# Mutating a nanobody against a Halothiobacillus DUF2237 protein

A leucine in a loop of the DUF2237 domain-containing protein from Halothiobacillus offers a binder a hydrophobic knob to wrap around. The same site includes an aromatic patch and positively charged arginines. Every structure and binding outcome described here comes from computation, not from experiment.

Target sequence: MRDVFRTRLARAALGIFGICILMGANRAMSAEPIIQPIDPPDLNSSAAYEQNLYGRPLQACSKDLHAGADRSGYCRLSIADLGVHGVCAQMTEAFLSYTLSQGNDLITPRPDFRFPGLKPGDFWCVCAGRWQQALDAGVAPPVNPEATSYGVLATLFASDLNRHLIRPSQVPPSGEPKQ

Starting nanobody: AVQLQASGGGFVQPGGSLRLSCAASGFTFSGDSMGWFRQAPGKEREFVSAITPAGDTTYYADSVKGRFTISRDNSKNTVYLQMNSLRAEDTATYYCARGGSPGDGVQAAPRGYDVWGQGTQVTVSS

Folding the sequences together gives this model.
């Protein structure tokens, strides 16, 4: 019963009874919205710096790793961020290996930056150009749209991002931190 | 001790060229973005150019685009700024700097850099 109440409501919502209520709840809780096709954002607007891909407040990407060009844990853009480090991506072995081969070393520890090196599963704010480069090579990492800046749509297509969205968690948060 | 040593400045006439060098020591140079900034007397330090760790992507201020070329030689731990078609407005002390974030953390703001060279003077005058 509790499993149906939360993330498993998506599967229980395919059940026969309570369809209207459960389908409404599943749409609100379990269905992941898609990124709408839009004109490129105005990088002079506050939306490019404060909103995620859904037009909601930008969520943290990785506070534990101090992700972001400003090391805040957020993929916040600024006028000074020439690389547009707005894509919150989950690291994969394929992406880490590929982007290293292209000169973007995210694996090597950097103690002087309090950076332990990234491992598969870690979240990081990736430069929009590096994400596009990986996409062209067939190794684009999954994207967290709630933690990805709206401003990346100035250079990336919503259709490409929509094909690479991270699957939302269907397991309730545990009391024990995961890292 | 992480250090950056800029050199190659000098006196040149308008339309002339100079090549600046910035030698790095005490850190893993090939893993860091690098930038060039300049400061004229009485002015704030302003962005000139930046380069990614592998040298595959370069950035320029609008005022120097098409005239200046940033490059790096990771085997020599050195970043370069080739300055062509120099103008009186290019007169400044030129500083190289190391980016303050791992990977492709190129920035147009001085606060995005954590290690700075001493600077080298460039004077463009007839």
């Amino acid at each position: 019963m509790r499993d149906v109440f939360r993330t498993r409501l998506a599967r229980a919502a395919l059940g026969i009874f309570g369809i209207c209520i459960l389908m409404g709840a599943n749409r609100a809780m379990s269905a992941e919205p898609i990124i709408q096709p839009i004109d490129p954002p105005d990088l002079n607007s506050s939306a490019a710096y404060e909103q995620n891909l859904y037009g909601r407040p930008l969520q943290a990407c990785s506070k534990d790793l101090h992700a972001g060009a400003d090391r805040s844990g957020y993929c916040r853009l600024s006028i000074a961020d020439l690389g547009v480090h707005g894509v919150c991506a989950q690291m994969t072995e394929a992406f880490l290996s590929y982007t290293l081969s292209q000169g973007n070393d995210l694996i090597t520890p950097r103690p002087d930056f309090r950076f332990p090196g990234l491992k598969p599963g870690d979240f990081w704010c990736v430069c929009a150009g590096r994400w596009q480069q990986a996409l062209d090579a067939g190794v684009a990492p999954p994207v967290n749209p709630e933690a990805t800046s709206y401003g990346v749509l100035a250079t990336l297509f919503a259709s490409d991002l929509n094909r690479h969205l991270i699957r939302p968690s269907q397991v309730p948060p545990s009391g024990e931190p995961k890292q | 001790a992480v250090q950056l040593q800029a050199s190659g400045g000098g006196f040149v006439q308008p339309g002339g060229s100079l090549r600046l060098s910035c030698a790095a020591s005490g850190f893993t140079f090939s893993g860091d973005s690098m930038g060039w900034f300049r400061q004229a007397p009485g002015k704030e330090r302003e962005f000139v150019s930046a380069i990614t760790p592998a040298g595959d992507t370069t950035y320029y201020a609008d005022s120097v685009k098409g005239r200046f070329t940033i490059s790096r030689d990771n085997s020599k731990n050195t970043v370069y700024l080739q300055m062509n078609s120099l103008r009186a407005e290019d007169t400044a002390t030129y500083y190289c700097a190391r980016g303050g974030s791992p990977g492709d953390g190129v920035q147009a703001a001085p606060r995005g850099y954590d290690v700075w060279g001493q600077g080298t003077q460039v004077t463009v005058s007839s």

Numbering is sequential along each chain, not an antibody scheme. In the starting model, the binder's Phe47, Tyr59, Val106 and Ala108 surround the knob, target Leu82. Binder Pro102 lies on the aromatic patch, while binder Asp32 pairs with target Arg110, and binder Asp56 and Asp104 with target Arg130. Each mutant is built on the best design so far and compared with it.

## p.Arg98Val/p.Val106Ile

In the binder's CDR3 loop, Arg98 forms a salt bridge with target Asp112 and rests on Phe113, close to the like charge of Arg110. Binder Val106 touches target Leu82 and shares a backbone hydrogen bond with it. Predicted binding is greatly reduced, and the pair is dropped. The model finds no reliable placement. Losing the salt bridge or crowding the leucine could be responsible.

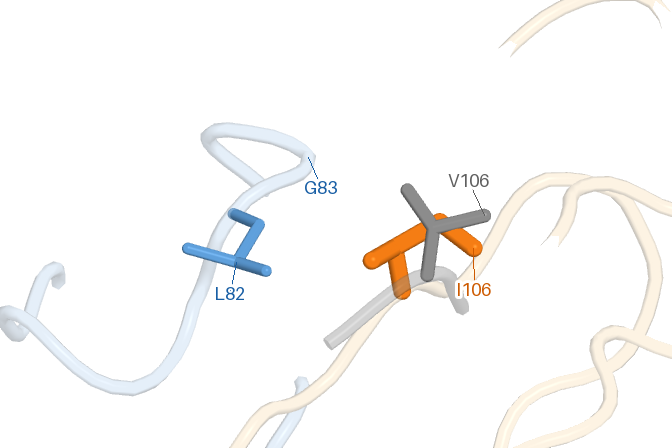
Binder p.Val106Ile beside target Leu82 and Gly83, with the old side chain gray, the new one orange and target residues blue. Dashes in these pictures mark polar contacts in a single prediction; the text follows the consensus of the predictions, so the two can differ.

## p.Tyr59Asn

Tyr59, in CDR2, lays its ring against target Leu82. With asparagine here, the modelled interaction gets much weaker, so tyrosine stays. The mutant has no dependable pose, probably because a small polar amide cannot cover a leucine as a broad ring does.

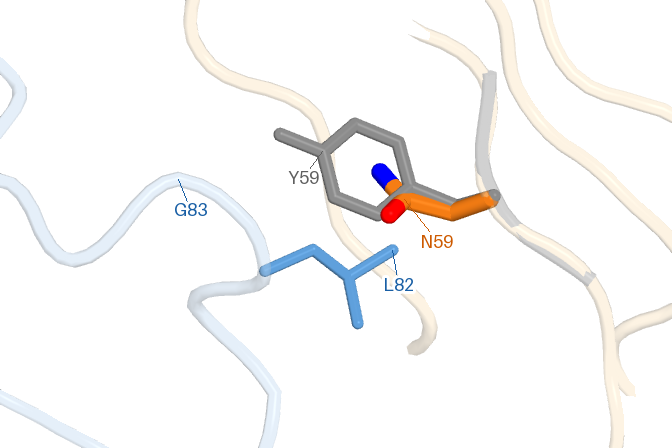
Binder p.Tyr59Asn, laid onto the earlier design's pose, with target Leu82 and Gly83.

## p.Arg98Tyr

Tyrosine replaces the CDR3 arginine that reaches target Asp112 and Phe113. The mutation is expected to reduce affinity and is set aside. Its contacts are uncertain. A ring might suit the phenylalanine, but it cannot form a salt bridge, which the starting design may depend on.

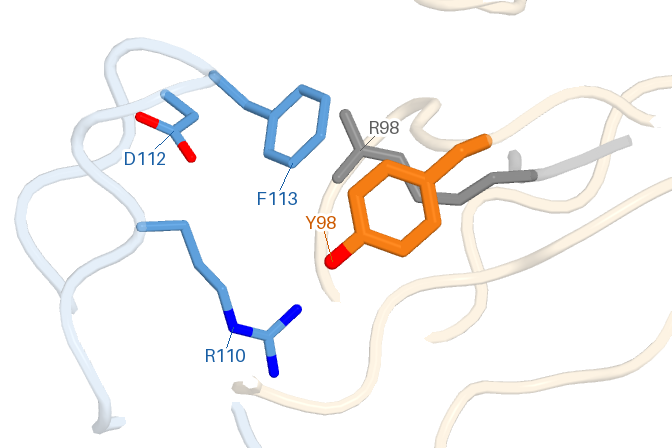
Binder p.Arg98Tyr with target Arg110, Asp112 and Phe113.

## p.Arg98His/p.Asp104Ile

This mutant changes both Arg98, the partner of target Asp112, and CDR3 Asp104, which pairs with target Arg130 and makes a backbone hydrogen bond to His85. It comes out far behind in the prediction and is discarded. No clear binding mode emerges. Removing charged partners on both sides of the loop is a plausible cause, though the effects cannot be separated.

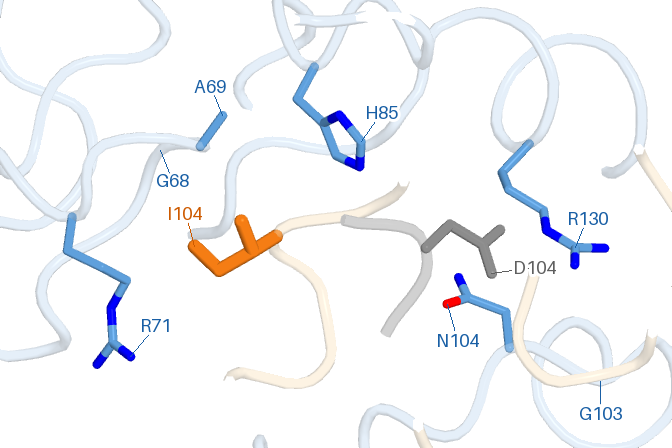
Binder p.Asp104Ile, laid onto the earlier design's pose, with target Gly68, Ala69, Arg71, His85, Gly103, Asn104 and Arg130.

## p.Gln107Phe

Gln107 of CDR3 only brushes target Ala69, Ala80, Asp81 and Leu82. The phenylalanine mutant is much less likely to bind, by the model, and is not kept. Its position on the target is unresolved. A rigid ring may fit poorly between binder residues that hydrogen-bond to the target's backbone.

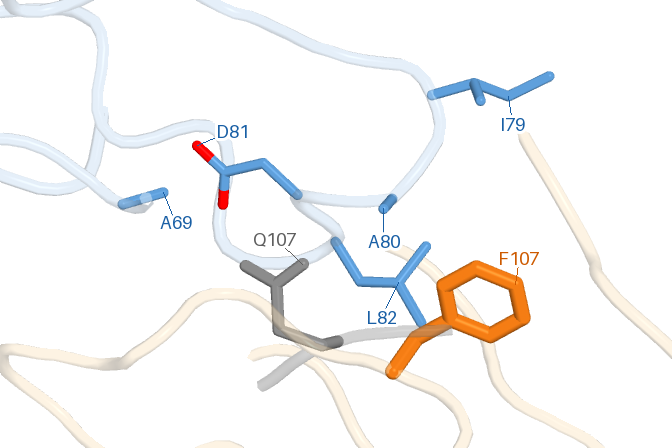
Binder p.Gln107Phe with target Ala69, Ile79, Ala80, Asp81 and Leu82.

## p.Pro102Tyr/p.Val106Leu

In CDR3, Pro102 nestles against target Phe113, Phe115 and Trp124, and Val106 against Leu82. Enlarging both is expected to reduce affinity sharply, and neither change is retained. The complex cannot be modelled with confidence. Proline stacks well on aromatic rings and stiffens a loop, so its loss may matter, but the new leucine could contribute too.

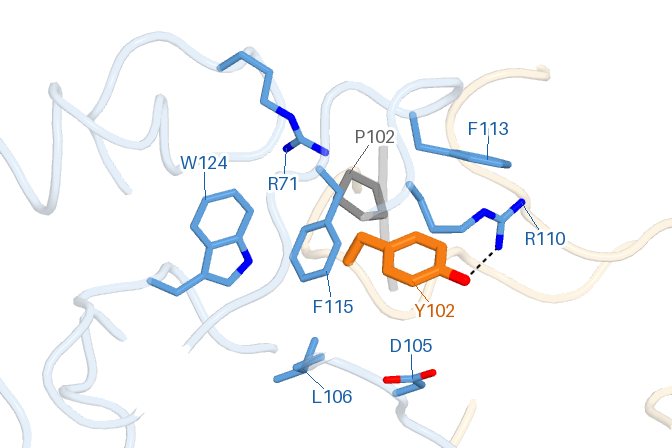
Binder p.Pro102Tyr with target residues including Phe113, Phe115 and Trp124.

## p.Tyr59Leu

Here the CDR2 tyrosine on target Leu82 gives way to an aliphatic side chain. Predicted binding is strongly reduced, and tyrosine again stays. As with asparagine, no trustworthy pose results, suggesting that this position needs the ring's shape or reach as well as hydrophobicity.

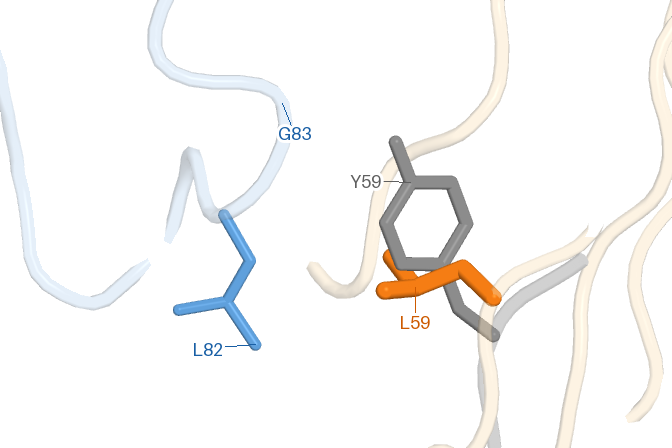
Binder p.Tyr59Leu with target Leu82 and Gly83.

## p.Asp114Phe

Asp114, near the end of CDR3, grazes target Phe113. The mutant comes out behind in the prediction and is dropped. Its placement is uncertain, and so faint an original contact does not explain the loss.

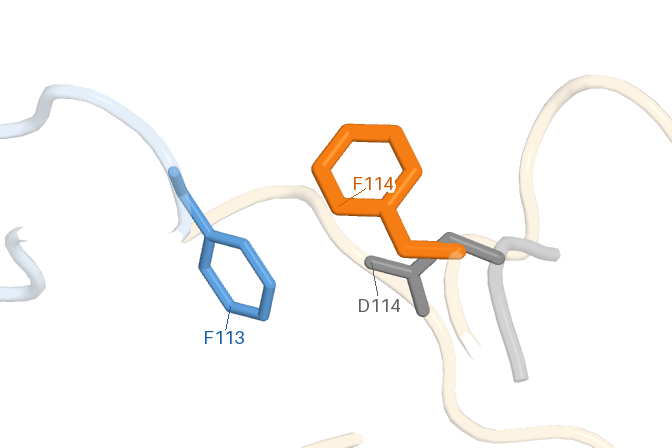
Binder p.Asp114Phe with target Phe113.

## p.Asp32Glu/p.Arg98His

Asp32 of CDR1 pairs with target Arg110, and Arg98 of CDR3 with target Asp112. When both change, the modelled interaction gets far weaker, so the starting design stands. No contacts can be read reliably. Glutamate keeps the charge but reaches farther, while histidine is short and mostly neutral, so together they may misalign this charged cluster.

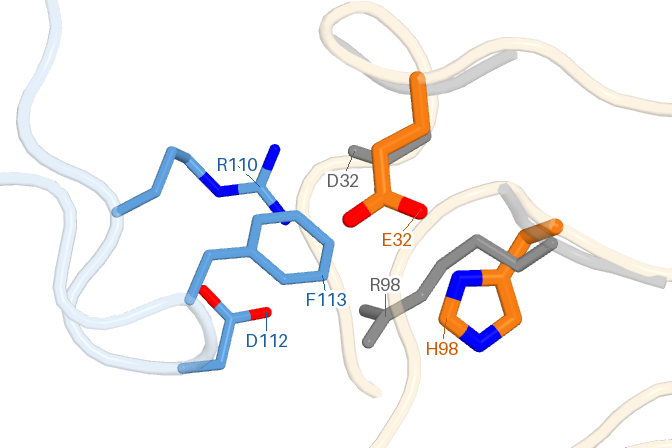
Binder p.Asp32Glu/p.Arg98His, laid onto the earlier design's pose, with target Arg110, Asp112 and Phe113.

## p.Asp56Gln/p.Ala108Val

Asp56 in CDR2 forms a salt bridge with target Arg130. Ala108 in CDR3 touches target Leu82 and bonds backbone to backbone with Ala80. The mutant is less likely to bind, by the model, and is left behind. It settles into no convincing arrangement, perhaps because of the lost charge or the branching beside a close backbone contact.

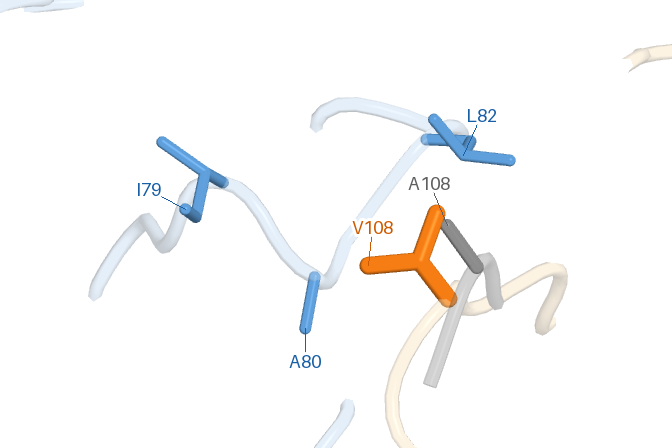
Binder p.Ala108Val with target Ile79, Ala80 and Leu82.

## p.Ser101Gly

Ser101, just before the CDR3 proline, lightly touches target Gly68, Ala69 and Phe113. Removing its side chain is expected to enhance affinity, and this becomes the best design so far. Gly101 only skims target Phe113, but binder Gly103 gains a backbone hydrogen bond to target His85, while binder Arg98 stops packing against Phe113. Glycine's backbone freedom may let the loop seat more comfortably.

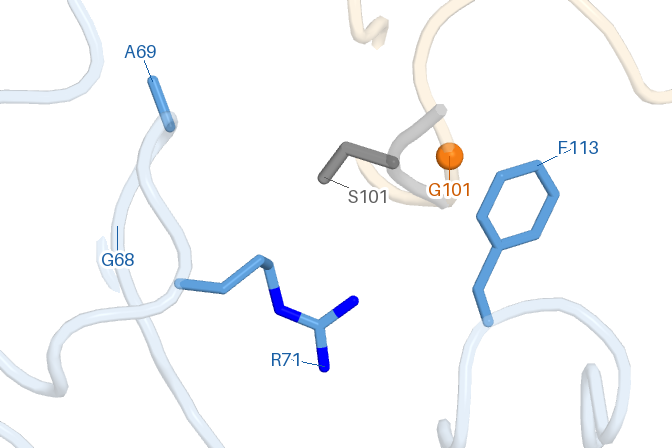
Binder p.Ser101Gly with target Gly68, Ala69, Arg71 and Phe113.

## p.Asp56Trp/p.Ala108Tyr

In the Gly101 design, binder Asp56 still pairs with target Arg130, and binder Ala108 lies against target Ala80 and Leu82, keeping its backbone bond. Large aromatics at both positions come out far behind in the prediction and are rejected. The model cannot place this mutant securely. As before, lost charge and added bulk are both plausible causes.

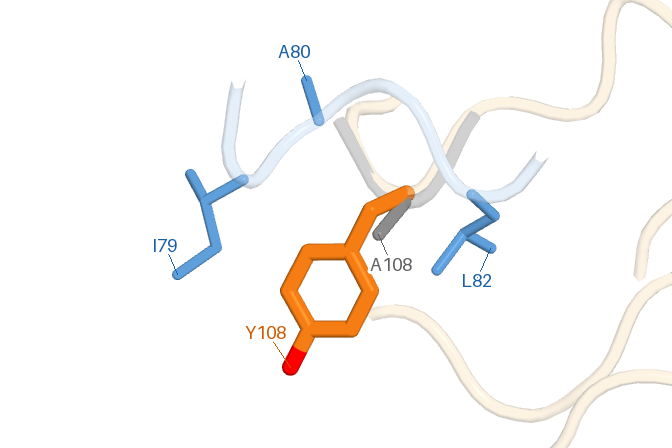
Binder p.Ala108Tyr with target Ile79, Ala80 and Leu82.

## p.Val106Leu

The CDR3 valine resting on target Leu82 now changes alone. Predicted binding is reduced, so valine remains. Binder Leu106 still meets Leu82 and even restores a backbone hydrogen bond seen in the starting design, so the contacts do not account for the result.

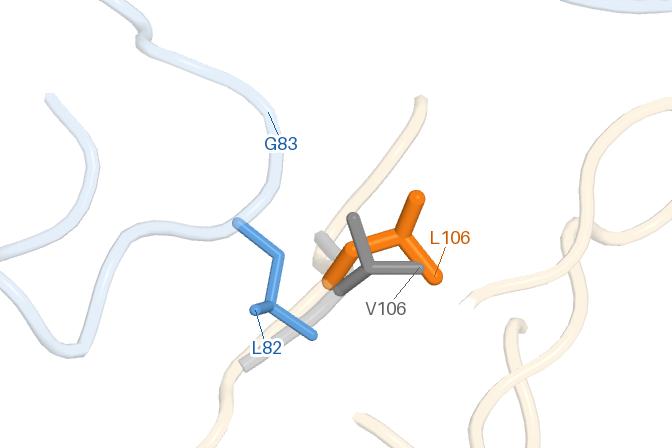
Binder p.Val106Leu with target Leu82 and Gly83.

## p.Gly31Leu/p.Gly112Phe

Gly31 in CDR1 makes a backbone hydrogen bond to target Arg110, whereas Gly112 in CDR3 has no lasting contact. The modelled interaction gets weaker, and the pair is not adopted. The binder takes a different pose, with Leu31 against target Gly129, Arg130 and Gln133, and Phe112 without a consistent partner. The leucine may favor a poorer orientation, but its effect is not isolated.

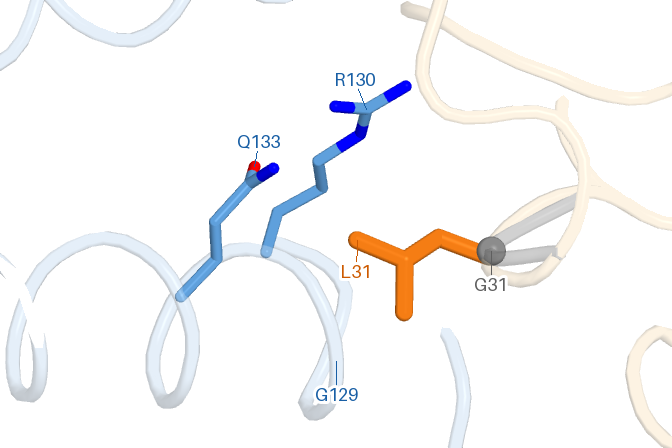
Binder p.Gly31Leu, with the old binder laid onto the new pose, beside target Gly129, Arg130 and Gln133.

## p.Thr52Asp/p.Gln107Phe

Thr52 of CDR2 sits at the fringe of target Arg130, and Gln107 of CDR3 still brushes the target's Leu82 loop and Ala69. This mutant is far less likely to bind, by the model, and is discarded. No firm pose is found. Aspartate might suit the nearby arginine, but Phe107 was already damaging alone and may be so again.

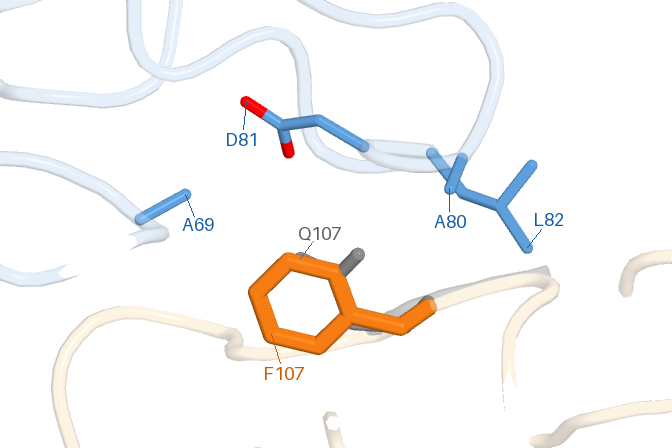
Binder p.Gln107Phe with target Ala69, Ala80, Asp81 and Leu82.

## p.Gln107Asn/p.Gly112Phe

In CDR3, the loosely engaged Gln107 is shortened by one methylene, and Gly112, which lacks a steady partner, receives a ring. Predicted binding is improved, and both mutations join Gly101 in the best design so far. Asn107 now sits against target Ala80, while Phe112 just reaches target Ala69. A compact amide may fit this loop better than glutamine or phenylalanine. Neither mutation is tested alone, however, so the gain belongs to the pair.

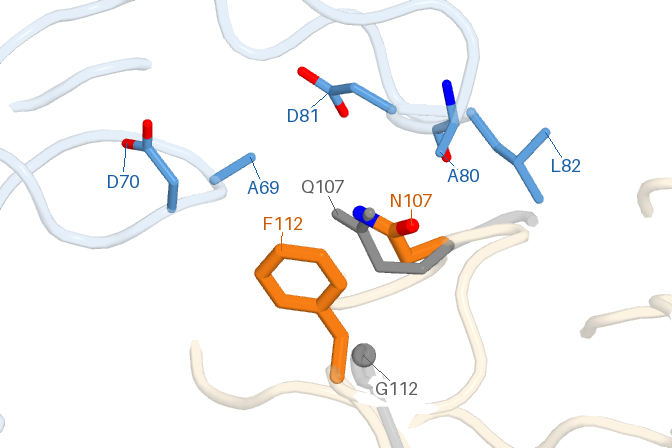
Binder p.Gln107Asn/p.Gly112Phe with target Ala69, Asp70, Ala80, Asp81 and Leu82.

## p.Asp32Asn/p.Arg111Thr

These mutations neutralize Asp32, the CDR1 partner of target Arg110, and Arg111, a CDR3 residue with no stable contact. The mutant comes out ahead in the prediction, and both are kept. Asn32 holds Arg110 by a hydrogen bond, and Thr111 remains unengaged. Binder Asp104 gains packing against target Asn104, while binder Gly103 loses its bond to target His85. Binder Arg98 gives up both its salt bridge with target Asp112 and its closeness to Arg110. Relief of that repulsion may help, though neither mutation can be credited separately.

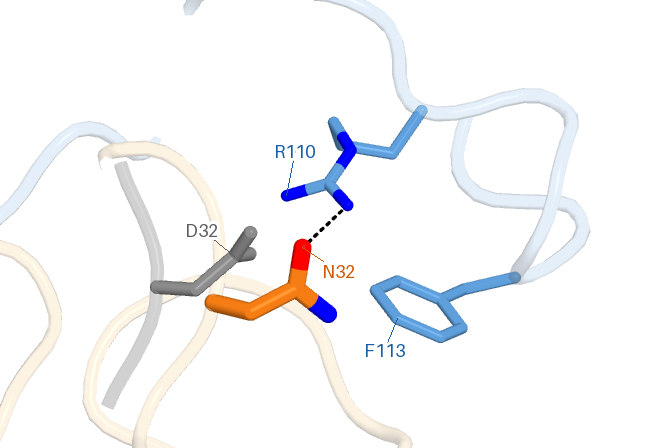
Binder p.Asp32Asn with target Arg110 and Phe113.

## p.Asp32Asn/p.Ser101Gly/p.Gln107Asn/p.Arg111Thr/p.Gly112Phe

The best design overall carries these five mutations. Its interface is modelled with confidence, and its predicted binding is greatly improved over the start.

Final nanobody: AVQLQASGGGFVQPGGSLRLSCAASGFTFSGNSMGWFRQAPGKEREFVSAITPAGDTTYYADSVKGRFTISRDNSKNTVYLQMNSLRAEDTATYYCARGGGPGDGVNAAPTFYDVWGQGTQVTVSS

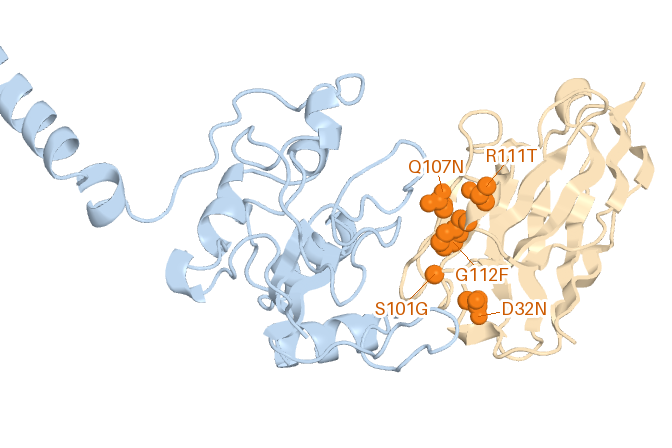
The whole final complex, with the target pale blue, the binder pale orange and side chains that differ from the start as orange spheres.

The predictions favor a close fit around target Leu82 and Ala80. The binder supplies aromatic rings at framework position 47, which is untested, and at 59, where neither asparagine nor leucine substitutes. Beside them, the favored side chains are compact: valine at 106, asparagine at 107 and a backbone-bonded alanine at 108.

On the target's aromatic patch, the favored design places Pro102, preceded by a flexible glycine. Binder Asp56 and Asp104 offer negative charge to target Arg130, and binder Ala54 rests on target Gly103. At target Arg110, hydrogen bonds from binder Gly31 and a neutral Asn32 appear sufficient.

The predictions disfavor losing the ring at binder position 59 and adding bulk at 106 or 107. Replacing Arg98 or Asp114 also costs the starting design, although neither makes a firm contact in the final one. On the weaker evidence of paired mutations, it seems best to avoid enlarging Gly31 or Ala108, replacing Pro102, or removing the acids that face target Arg130.